Q: The target is a bacterial secretion system C-terminal sorting domain-containing protein.

Target sequence: MKNNLFALLAVLLSFNAVAQQPYYNDVDLSLTGQALYVELQNKIDINNNTFTYGDVRDTVKFTDEDPSNSNNVLLIYGYDNSSCLTQRSRDKDDFGGTSCEYNREHTFARSNANPEMGSASNSSTGITADPHNLRPSDQQMNGNRGNKKFDDGSGNAGNVGSGNWYPGDEWKGDVARIMMYMYTRYGDRCLPSLNGIGATQSGNDMLQLYLEWNIEDPVTPFEDQRNAYLENAYGNRNPFIDNPYLATVIWGGEPAEDRWNLFSVNEHSTNAFIVYPNPANTQLSLTTTTALNDAEGVIYTVTGTEVMTFKLSTITTTLDISSLNSGIYLLQVNNNGKKITRQVIVK

Starting binder: MADEDDDITARAPDGNAVVIVELDGEEVEVVSPQARENSPDSITFELVDEDGDEVDEVEFPLDGSEVELTPKQRRFLRRRARRQLEKRRRKR

The predicted pose of the binder on its target:
Amino acid sequence: MKNNLFALLAVLLSFNAVAQQPYYNDVDLSLTGQALYVELQNKIDINNNTFTYGDVRDTVKFTDEDPSNSNNVLLIYGYDNSSCLTQRSRDKDDFGGTSCEYNREHTFARSNANPEMGSASNSSTGITADPHNLRPSDQQMNGNRGNKKFDDGSGNAGNVGSGNWYPGDEWKGDVARIMMYMYTRYGDRCLPSLNGIGATQSGNDMLQLYLEWNIEDPVTPFEDQRNAYLENAYGNRNPFIDNPYLATVIWGGEPAEDRWNLFSVNEHSTNAFIVYPNPANTQLSLTTTTALNDAEGVIYTVTGTEVMTFKLSTITTTLDISSLNSGIYLLQVNNNGKKITRQVIVK
Amino acid sequence: MADEDDDITARAPDGNAVVIVELDGEEVEVVSPQARENSPDSITFELVDEDGDEVDEVEFPLDGSEVELTPKQRRFLRRRARRQLEKRRRKR
Repeated sequence: MKNNLFALLAVLLSFNAVAQQPYYNDVDLSLTGQALYVELQNKIDINNNTFTYGDVRDTVKFTDEDPSNSNNVLLIYGYDNSSCLTQRSRDKDDFGGTSCEYNREHTFARSNANPEMGSASNSSTGITADPHNLRPSDQQMNGNRGNKKFDDGSGNAGNVGSGNWYPGDEWKGDVARIMMYMYTRYGDRCLPSLNGIGATQSGNDMLQLYLEWNIEDPVTPFEDQRNAYLENAYGNRNPFIDNPYLATVIWGGEPAEDRWNLFSVNEHSTNAFIVYPNPANTQLSLTTTTALNDAEGVIYTVTGTEVMTFKLSTITTTLDISSLNSGIYLLQVNNNGKKITRQVIVK
Repeated sequence: MADEDDDITARAPDGNAVVIVELDGEEVEVVSPQARENSPDSITFELVDEDGDEVDEVEFPLDGSEVELTPKQRRFLRRRARRQLEKRRRKR
């Protein structure tokens, strides 16, 4: 009995890092693509109705507390302590409008939304007050970003291209996940291309830029700190912080970090495989948790015409799809009568 | 004391969202923390009070030209610049 208790406790402690938050217990995470987007949109489109832009002044002292100095907040786009402009961490009480004070950055800029979010006052509610979109920033750094669209770069935050903004290597993951949240919650009002530069992912409106940043700059404990506090204070969570892999399941691209081990969980529930890359060019891989002996695979056009068949004989099956025209396809695996279908986009 | 250096000038340097106010013979940076609009040739800054509320706005050409300020805008920028200078003179 005591030996089993220690083993059970050790197993429970090891599961804390991969546990799905209870917030998602009523979400159908077996969905993919647009269906999952709508499912998550419905889940996160709720908040404390009395939460105001003014409440964010106090909220950021907790959500954005510097993990290494509880007297400070972290400043988005900051990267050293050589000047107030570039300062990464600042006294949490230095809020204001003069040199070396911080204010509230709308990461999806208010004027870039369509329709625009409008002027912000401390009594404002709704999209203007959504704290998932609001970060402390040095007041001069915030002004320098203005409403510039996000664009790729490297190193520290600053101007790039023709009037665009790079958020910095440290912050680009944060920004991508905020943009994914804003697009999911507010739909086309916060279309990714309104606030960022670059090509959209094939078959949807997500920017390849944000999908890449979500991979290149993984979630940090600081982002987890923000999300946990906001569930309590505001009433929802950013699902792309909790599991960056949700972005891959919705919009495609290279696999992001799967913090929930969702692939293995969905295999138990009905989701037996993942396909990648998606979109694909000449080659497509299927990966299962276990070998599916005697499973049959078929690729169909969206009209139901069969274009390829294959067998699954190992954990990973690689397909030569160089003969397929660009377009959307449906890949179906039949394992002992159980059929599972995934959308595949061929470039 | 109020009549000394009453005149201020303000401009936005090219490529920066910083308002430069000249007061008492010194240049002082005063920044609106919430730039509202950016266009090819101008930027609009919200003038935001100590509580974070917008009280006015001002549009600056991006070529660095000085702007005609309303009396309200002038009073706001003068107050902010003077507070900033007082902080600088205390070395804190």

A: The structures and binding effects described here, however plausible, are computed rather than measured.

Q: How would the binder swaps V18Y and G52N change engagement with the target?

A: They weaken predicted engagement, so the starting design stays the baseline. Both sit in loops, but neither design docks convincingly, so contacts cannot explain the result.

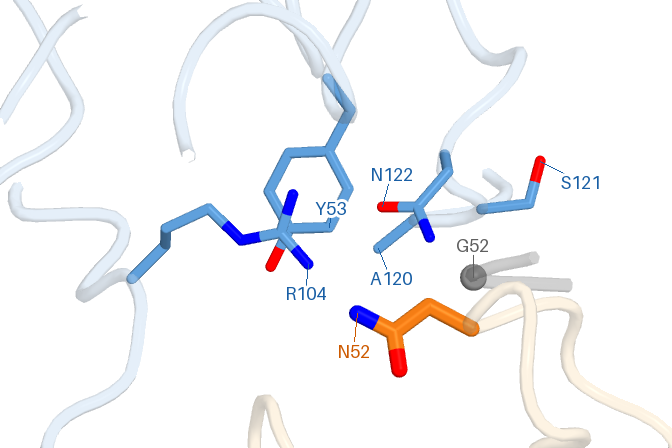
G52N near target Y53, R104 and N122, with the old binder laid onto the new pose (old side chain gray, new orange, target residues blue). The close-ups each come from a single predicted structure, whose polar contacts are dashed; a bond that most other predictions lack is treated as absent in the text.

Q: Is binding impaired by Q84E?

A: Not at all; predicted binding is enhanced, and this variant becomes the baseline. The binder now has a credible placement, with its helix residue E84 resting against target loop residues T98 and S99 and hydrogen bonding to S99's backbone and side chain. A carboxylate accepts hydrogen bonds well from backbone amides and hydroxyls, which probably suits this loop.

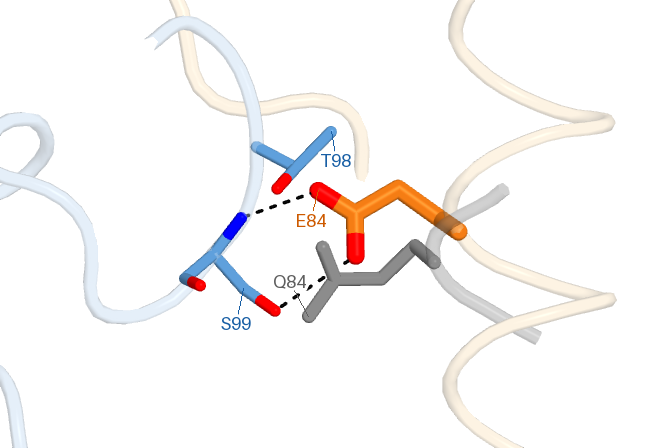
Q84E beside target T98 and S99.

Q: Is the E84K variant going to bind the target worse?

A: Yes, far worse in the prediction, so E84 stays. The binder no longer docks reliably. Lysine reverses the charge, and its side chain cannot accept hydrogen bonds, which likely undoes the pairing with target S99.

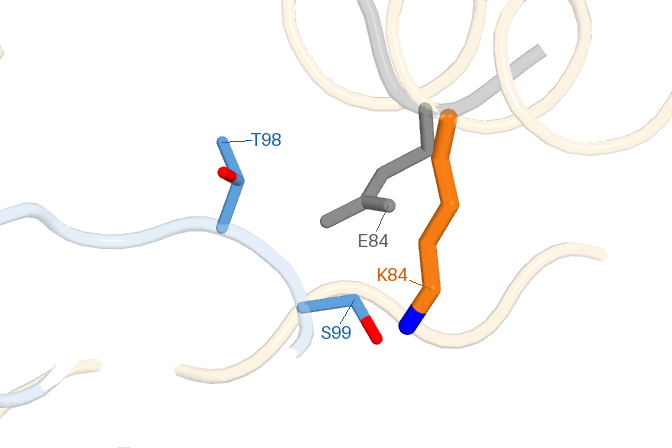
E84K beside target T98 and S99.

Q: Does A17G reduce the binder's affinity?

A: No, it leaves predicted affinity about as is, and the baseline stands. In a binder loop, A17 lies against target G143 and N144, its backbone hydrogen bonding to N144. Glycine bonds to the backbone of G143 instead, perhaps offsetting the packing lost here and at binder A35 and D53.

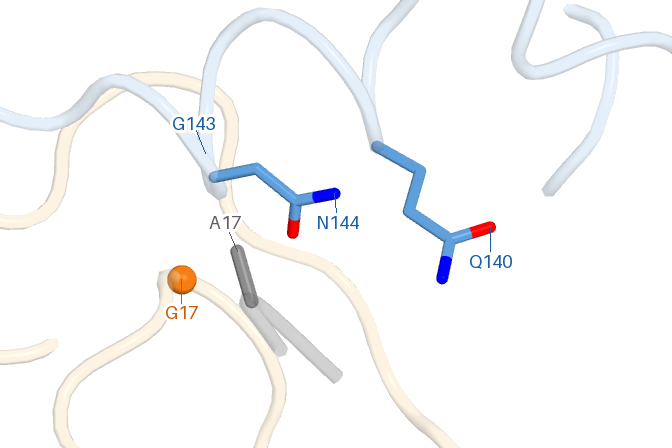
A17G near target Q140, G143 and N144.

Q: Is a variant with E46K and D53Q likely to gain or lose affinity?

A: It is predicted to lose a great deal and is dropped. In the baseline, binder strand residue E46 forms a salt bridge with target R110, while binder loop residue D53 touches target S121 and hydrogen bonds to N122. The variant has no dependable placement. Lysine could repel R110 and glutamine could fit N122 poorly, but the effects cannot be separated.

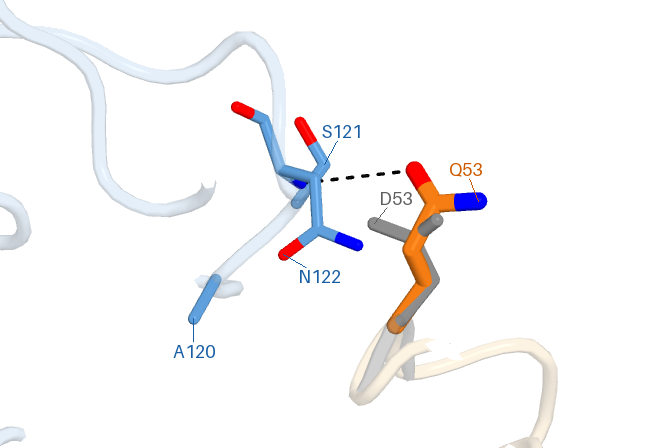
D53Q near target A120, S121 and N122.

Q: How would A35L with R80Y change engagement?

A: Modelled engagement weakens sharply, so neither is kept. Binder strand residue A35 sits against target G143 and pairs backbone to backbone with N147, while binder helix residue R80 contacts target G97 and T98. With the swaps, docking becomes uncertain. Leucine may be too bulky for such a close approach, though tyrosine could also contribute.

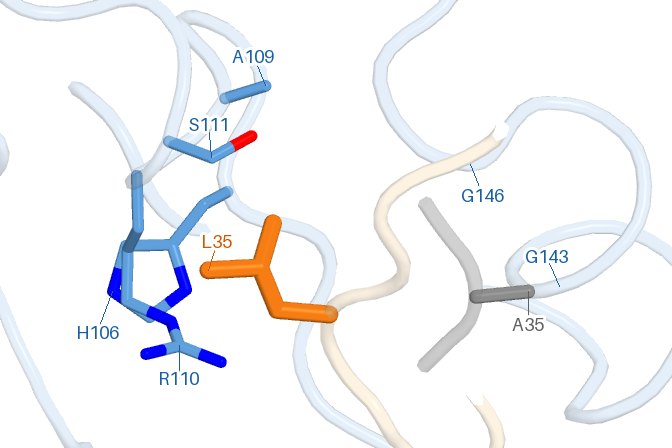
A35L laid onto the earlier pose, near target H106, R110, G143 and G146.

Q: Is binding impaired by Q34S, G52K and D53Y together?

A: Yes, predicted binding is badly impaired, and the baseline holds. Beforehand, binder Q34 and the backbone of G52 hydrogen bond to target R104, and binder D53 to target N122. Afterward, no clear arrangement emerges. Large side chains may distort the binder loop, but no single swap can be blamed.

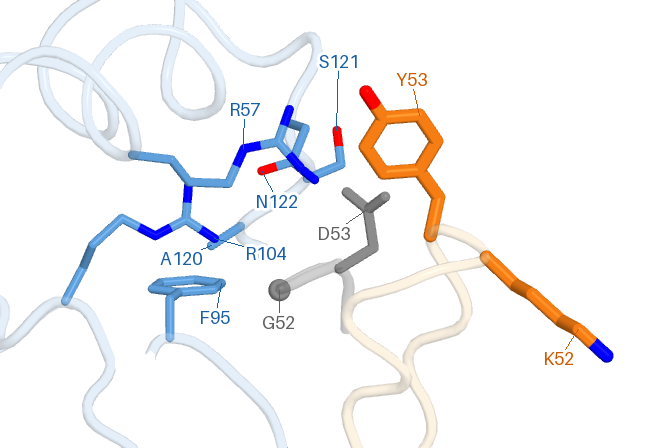
D53Y and G52K laid onto the earlier pose, near target R57, R104 and N122.

Q: Is the R36P variant going to bind worse?

A: Yes, it is computed to be much worse, so R36 stays. That binder residue leans on target N147, and with proline the binder finds no settled position. Proline restricts the backbone and lacks an amide hydrogen, so it plausibly bends the strand that bonds to N147 on either side.

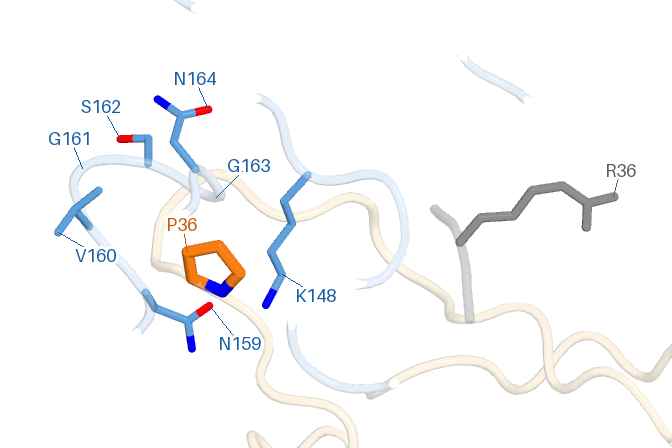
R36P laid onto the earlier pose, near target K148 and N159 through N164.

Q: Do N16D and P33T reduce affinity?

A: No, expected affinity hardly moves, and neither is adopted. Binder loop position 16 only grazes target N144 either way. On the binder strand, T33 keeps proline's contact with target Q139 but gives up those with N103 and N142, suggesting these are dispensable here.

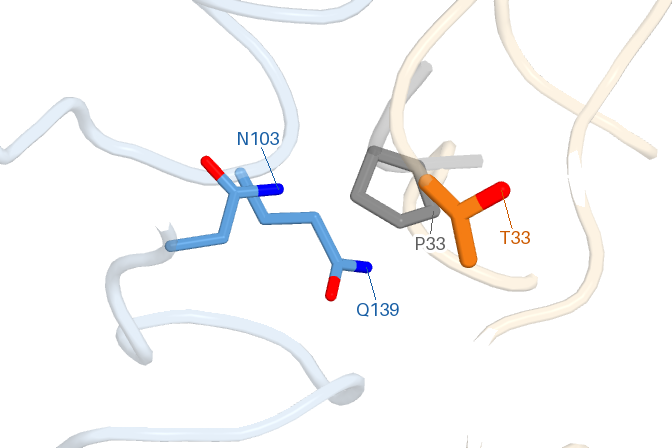
P33T beside target N103 and Q139.

Q: Is the R80A variant likely to gain or lose affinity?

A: Likely neither; predicted affinity holds, and the baseline keeps R80. The arginine lies along target G97 and T98 and hydrogen bonds to G97's backbone, whereas alanine makes no lasting contact. Those interactions apparently add little, so their loss alone is unlikely to explain the result for A35L with R80Y.

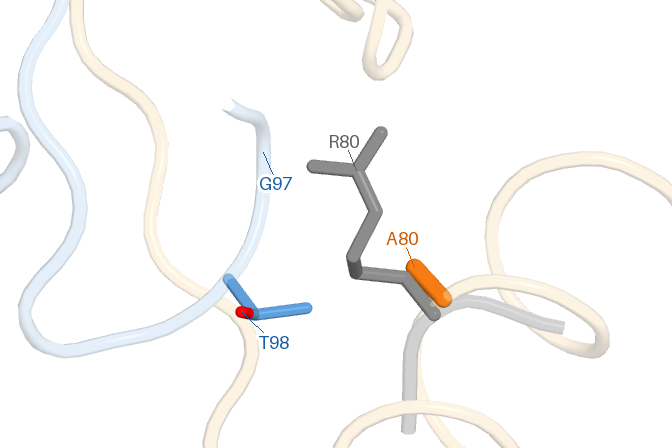
R80A beside target G97 and T98.

Q: How would A17G, Q34E and E37Y change engagement?

A: They strengthen predicted engagement, and all three enter the baseline. On the binder strand, position 34 trades a hydrogen bond to target R104's backbone for one to H106, and meets R110, whose positive charge should suit glutamate. Binder Y37 keeps the backbone bond to target N147, adds hydrogen bonds to the backbones of G143 and N144, and lies against G146 and K148. Binder G17 only brushes target G143. Since A17G alone changes little, the strand swaps probably supply the gain, in unknown shares.

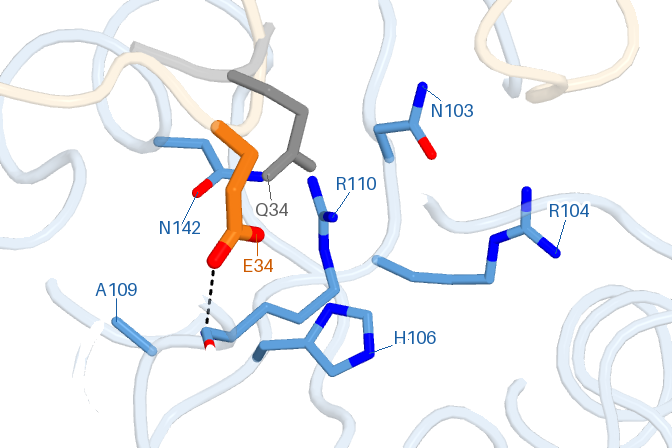
Q34E near target R104, H106 and R110.

Q: Is binding impaired by E29S, V31L and R80N?

A: Yes, the prediction is for impaired binding, so the variant is set aside. Binder strand position 29 loses a faint touch on target Q140, and binder N80 lets go of target G97 and T98. In the binder loop, L31 still meets target Q139 and Q140 and reaches S99, but lacks valine's backbone bond to Q139. With R80A tolerated, the other swaps look likelier causes, though none is isolated.

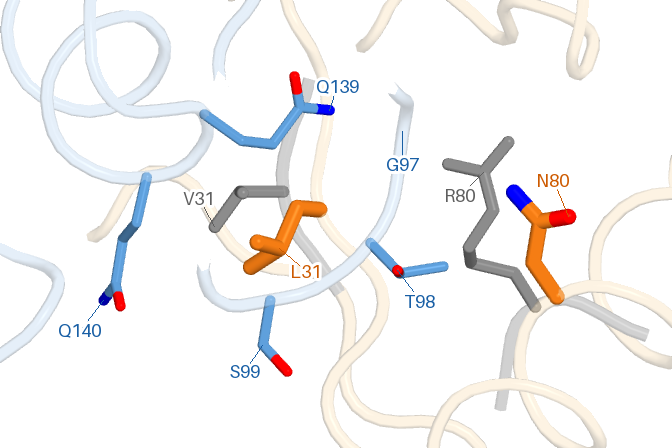
V31L and R80N near target G97, T98, S99, Q139 and Q140.

Q: Is the variant with V31A, P33G and A35S going to bind worse?

A: No, about equally in the model, leaving the baseline unchanged. Binder A31 still touches target Q139 and Q140, while binder G33 largely gives up proline's contacts. Binder S35 retains the pairing with target N147 and adds a hydrogen bond to G143's backbone. Gains and losses may cancel, and a small residue seems to fit position 35.

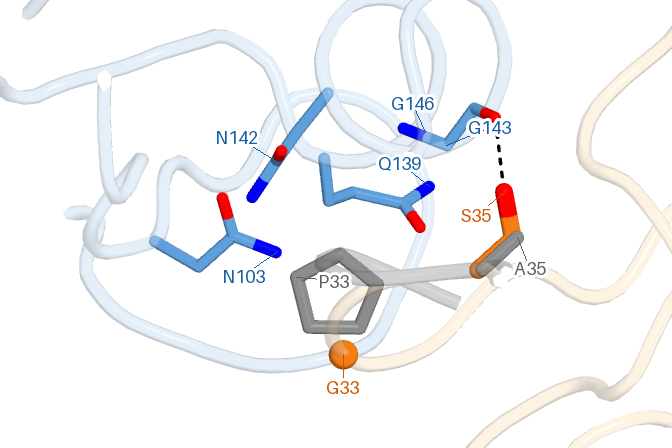
P33G and A35S near target N103, N142 and G143.

Q: Do P33A, Y37E and E84V reduce affinity?

A: Yes, they greatly reduce predicted affinity and are discarded. No trustworthy docking remains. The variant removes both the tyrosine spanning target G143 to K148 and the carboxylate bonded to target S99. Those losses probably outweigh P33A, since binder position 33 tolerates other replacements.

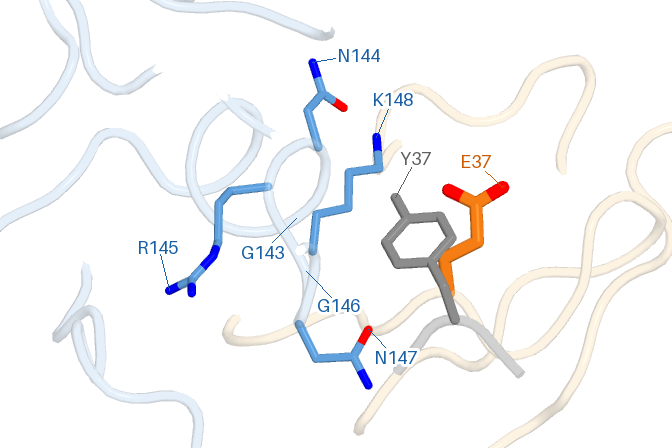
Y37E near target G143 through K148.

Q: Is a variant with P33G and R79K likely to gain or lose affinity?

A: It is predicted to gain, and becomes the baseline. Binder G33 only skims the target around N103 and Q139, where proline sits snugly, and binder helix position 79 makes no stable contact either way. Elsewhere, binder G17 gains a backbone bond to target N144, and binder V18 and V31 meet target Q140 and T98 respectively, though binder K87 loses its salt bridge to target E101. Glycine may let nearby loops settle, but the earlier variant containing P33G shows no gain, so the cause is uncertain.

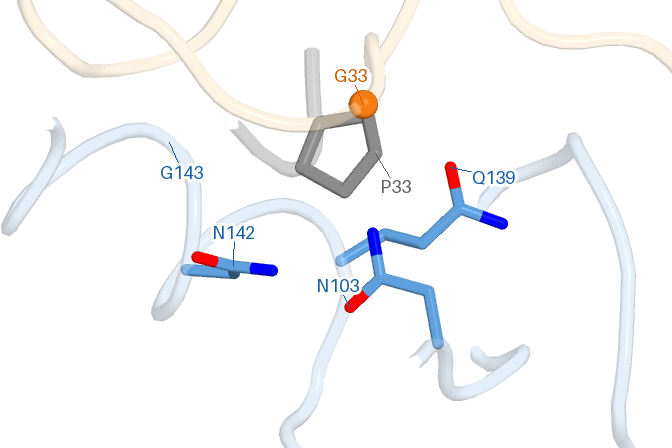
P33G near target N103, Q139, N142 and G143.

Q: How would V31A with Y37E change engagement?

A: Computed engagement weakens greatly, and the baseline stays. Binder A31 keeps target Q139 and Q140 but loses T98. Binder E37 retains only the backbone bond to target N147, forming no salt bridge with nearby K148. Binder G17 and E34 also lose hydrogen bonds. Because V31A is tolerated in an earlier combination, losing the tyrosine's ring and hydroxyl is the likelier cause.

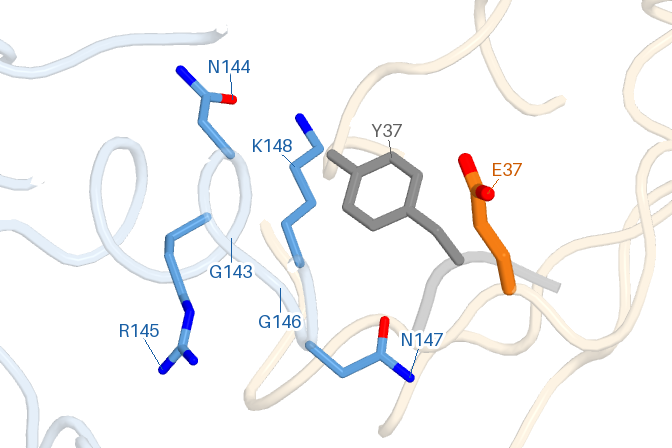
Y37E beside target G143, N144, G146, N147 and K148.

Q: Which design is best overall?

A: The one carrying A17G, P33G, Q34E, E37Y, R79K and Q84E, predicted to bind far better than the start, with a confidently modelled interface.

Its sequence: MADEDDDITARAPDGNGVVIVELDGEEVEVVSGEARYNSPDSITFELVDEDGDEVDEVEFPLDGSEVELTPKQRRFLRKRARRELEKRRRKR

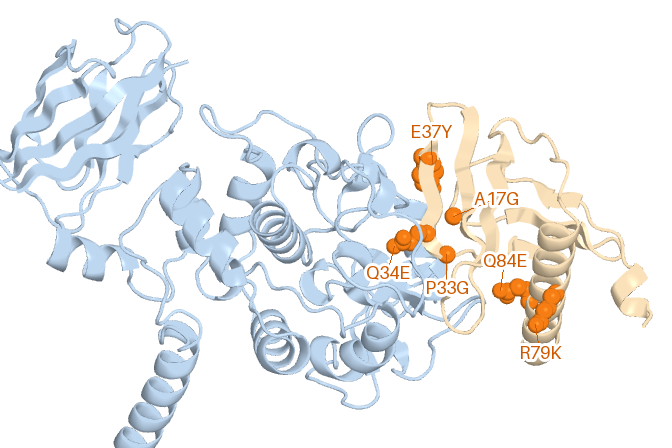
The final complex, with the target pale blue, the binder pale orange and side chains that differ from the start as orange spheres.

Q: What does this target want from a binder?

A: The predictions favor hydrogen bonds and close packing along its loops. Glutamate at binder position 84, facing target T98 and S99, has the most direct support. On the binder strand, they favor tyrosine at 37 against target G143 to K148, glutamate at 34 beside target H106 and R110, and a small residue at 35 for backbone pairing with target N147.

Combined swaps also suggest keeping binder E46 opposite target R110, and binder G52 and D53 by target R104 and N122. Binder positions 16, 17, 33 and 80 appear more forgiving. The predictions argue against lysine at 84 and proline at 36 and, less directly, against glutamate at 37, positive charge at 46, and bulk at 35, 52 or 53.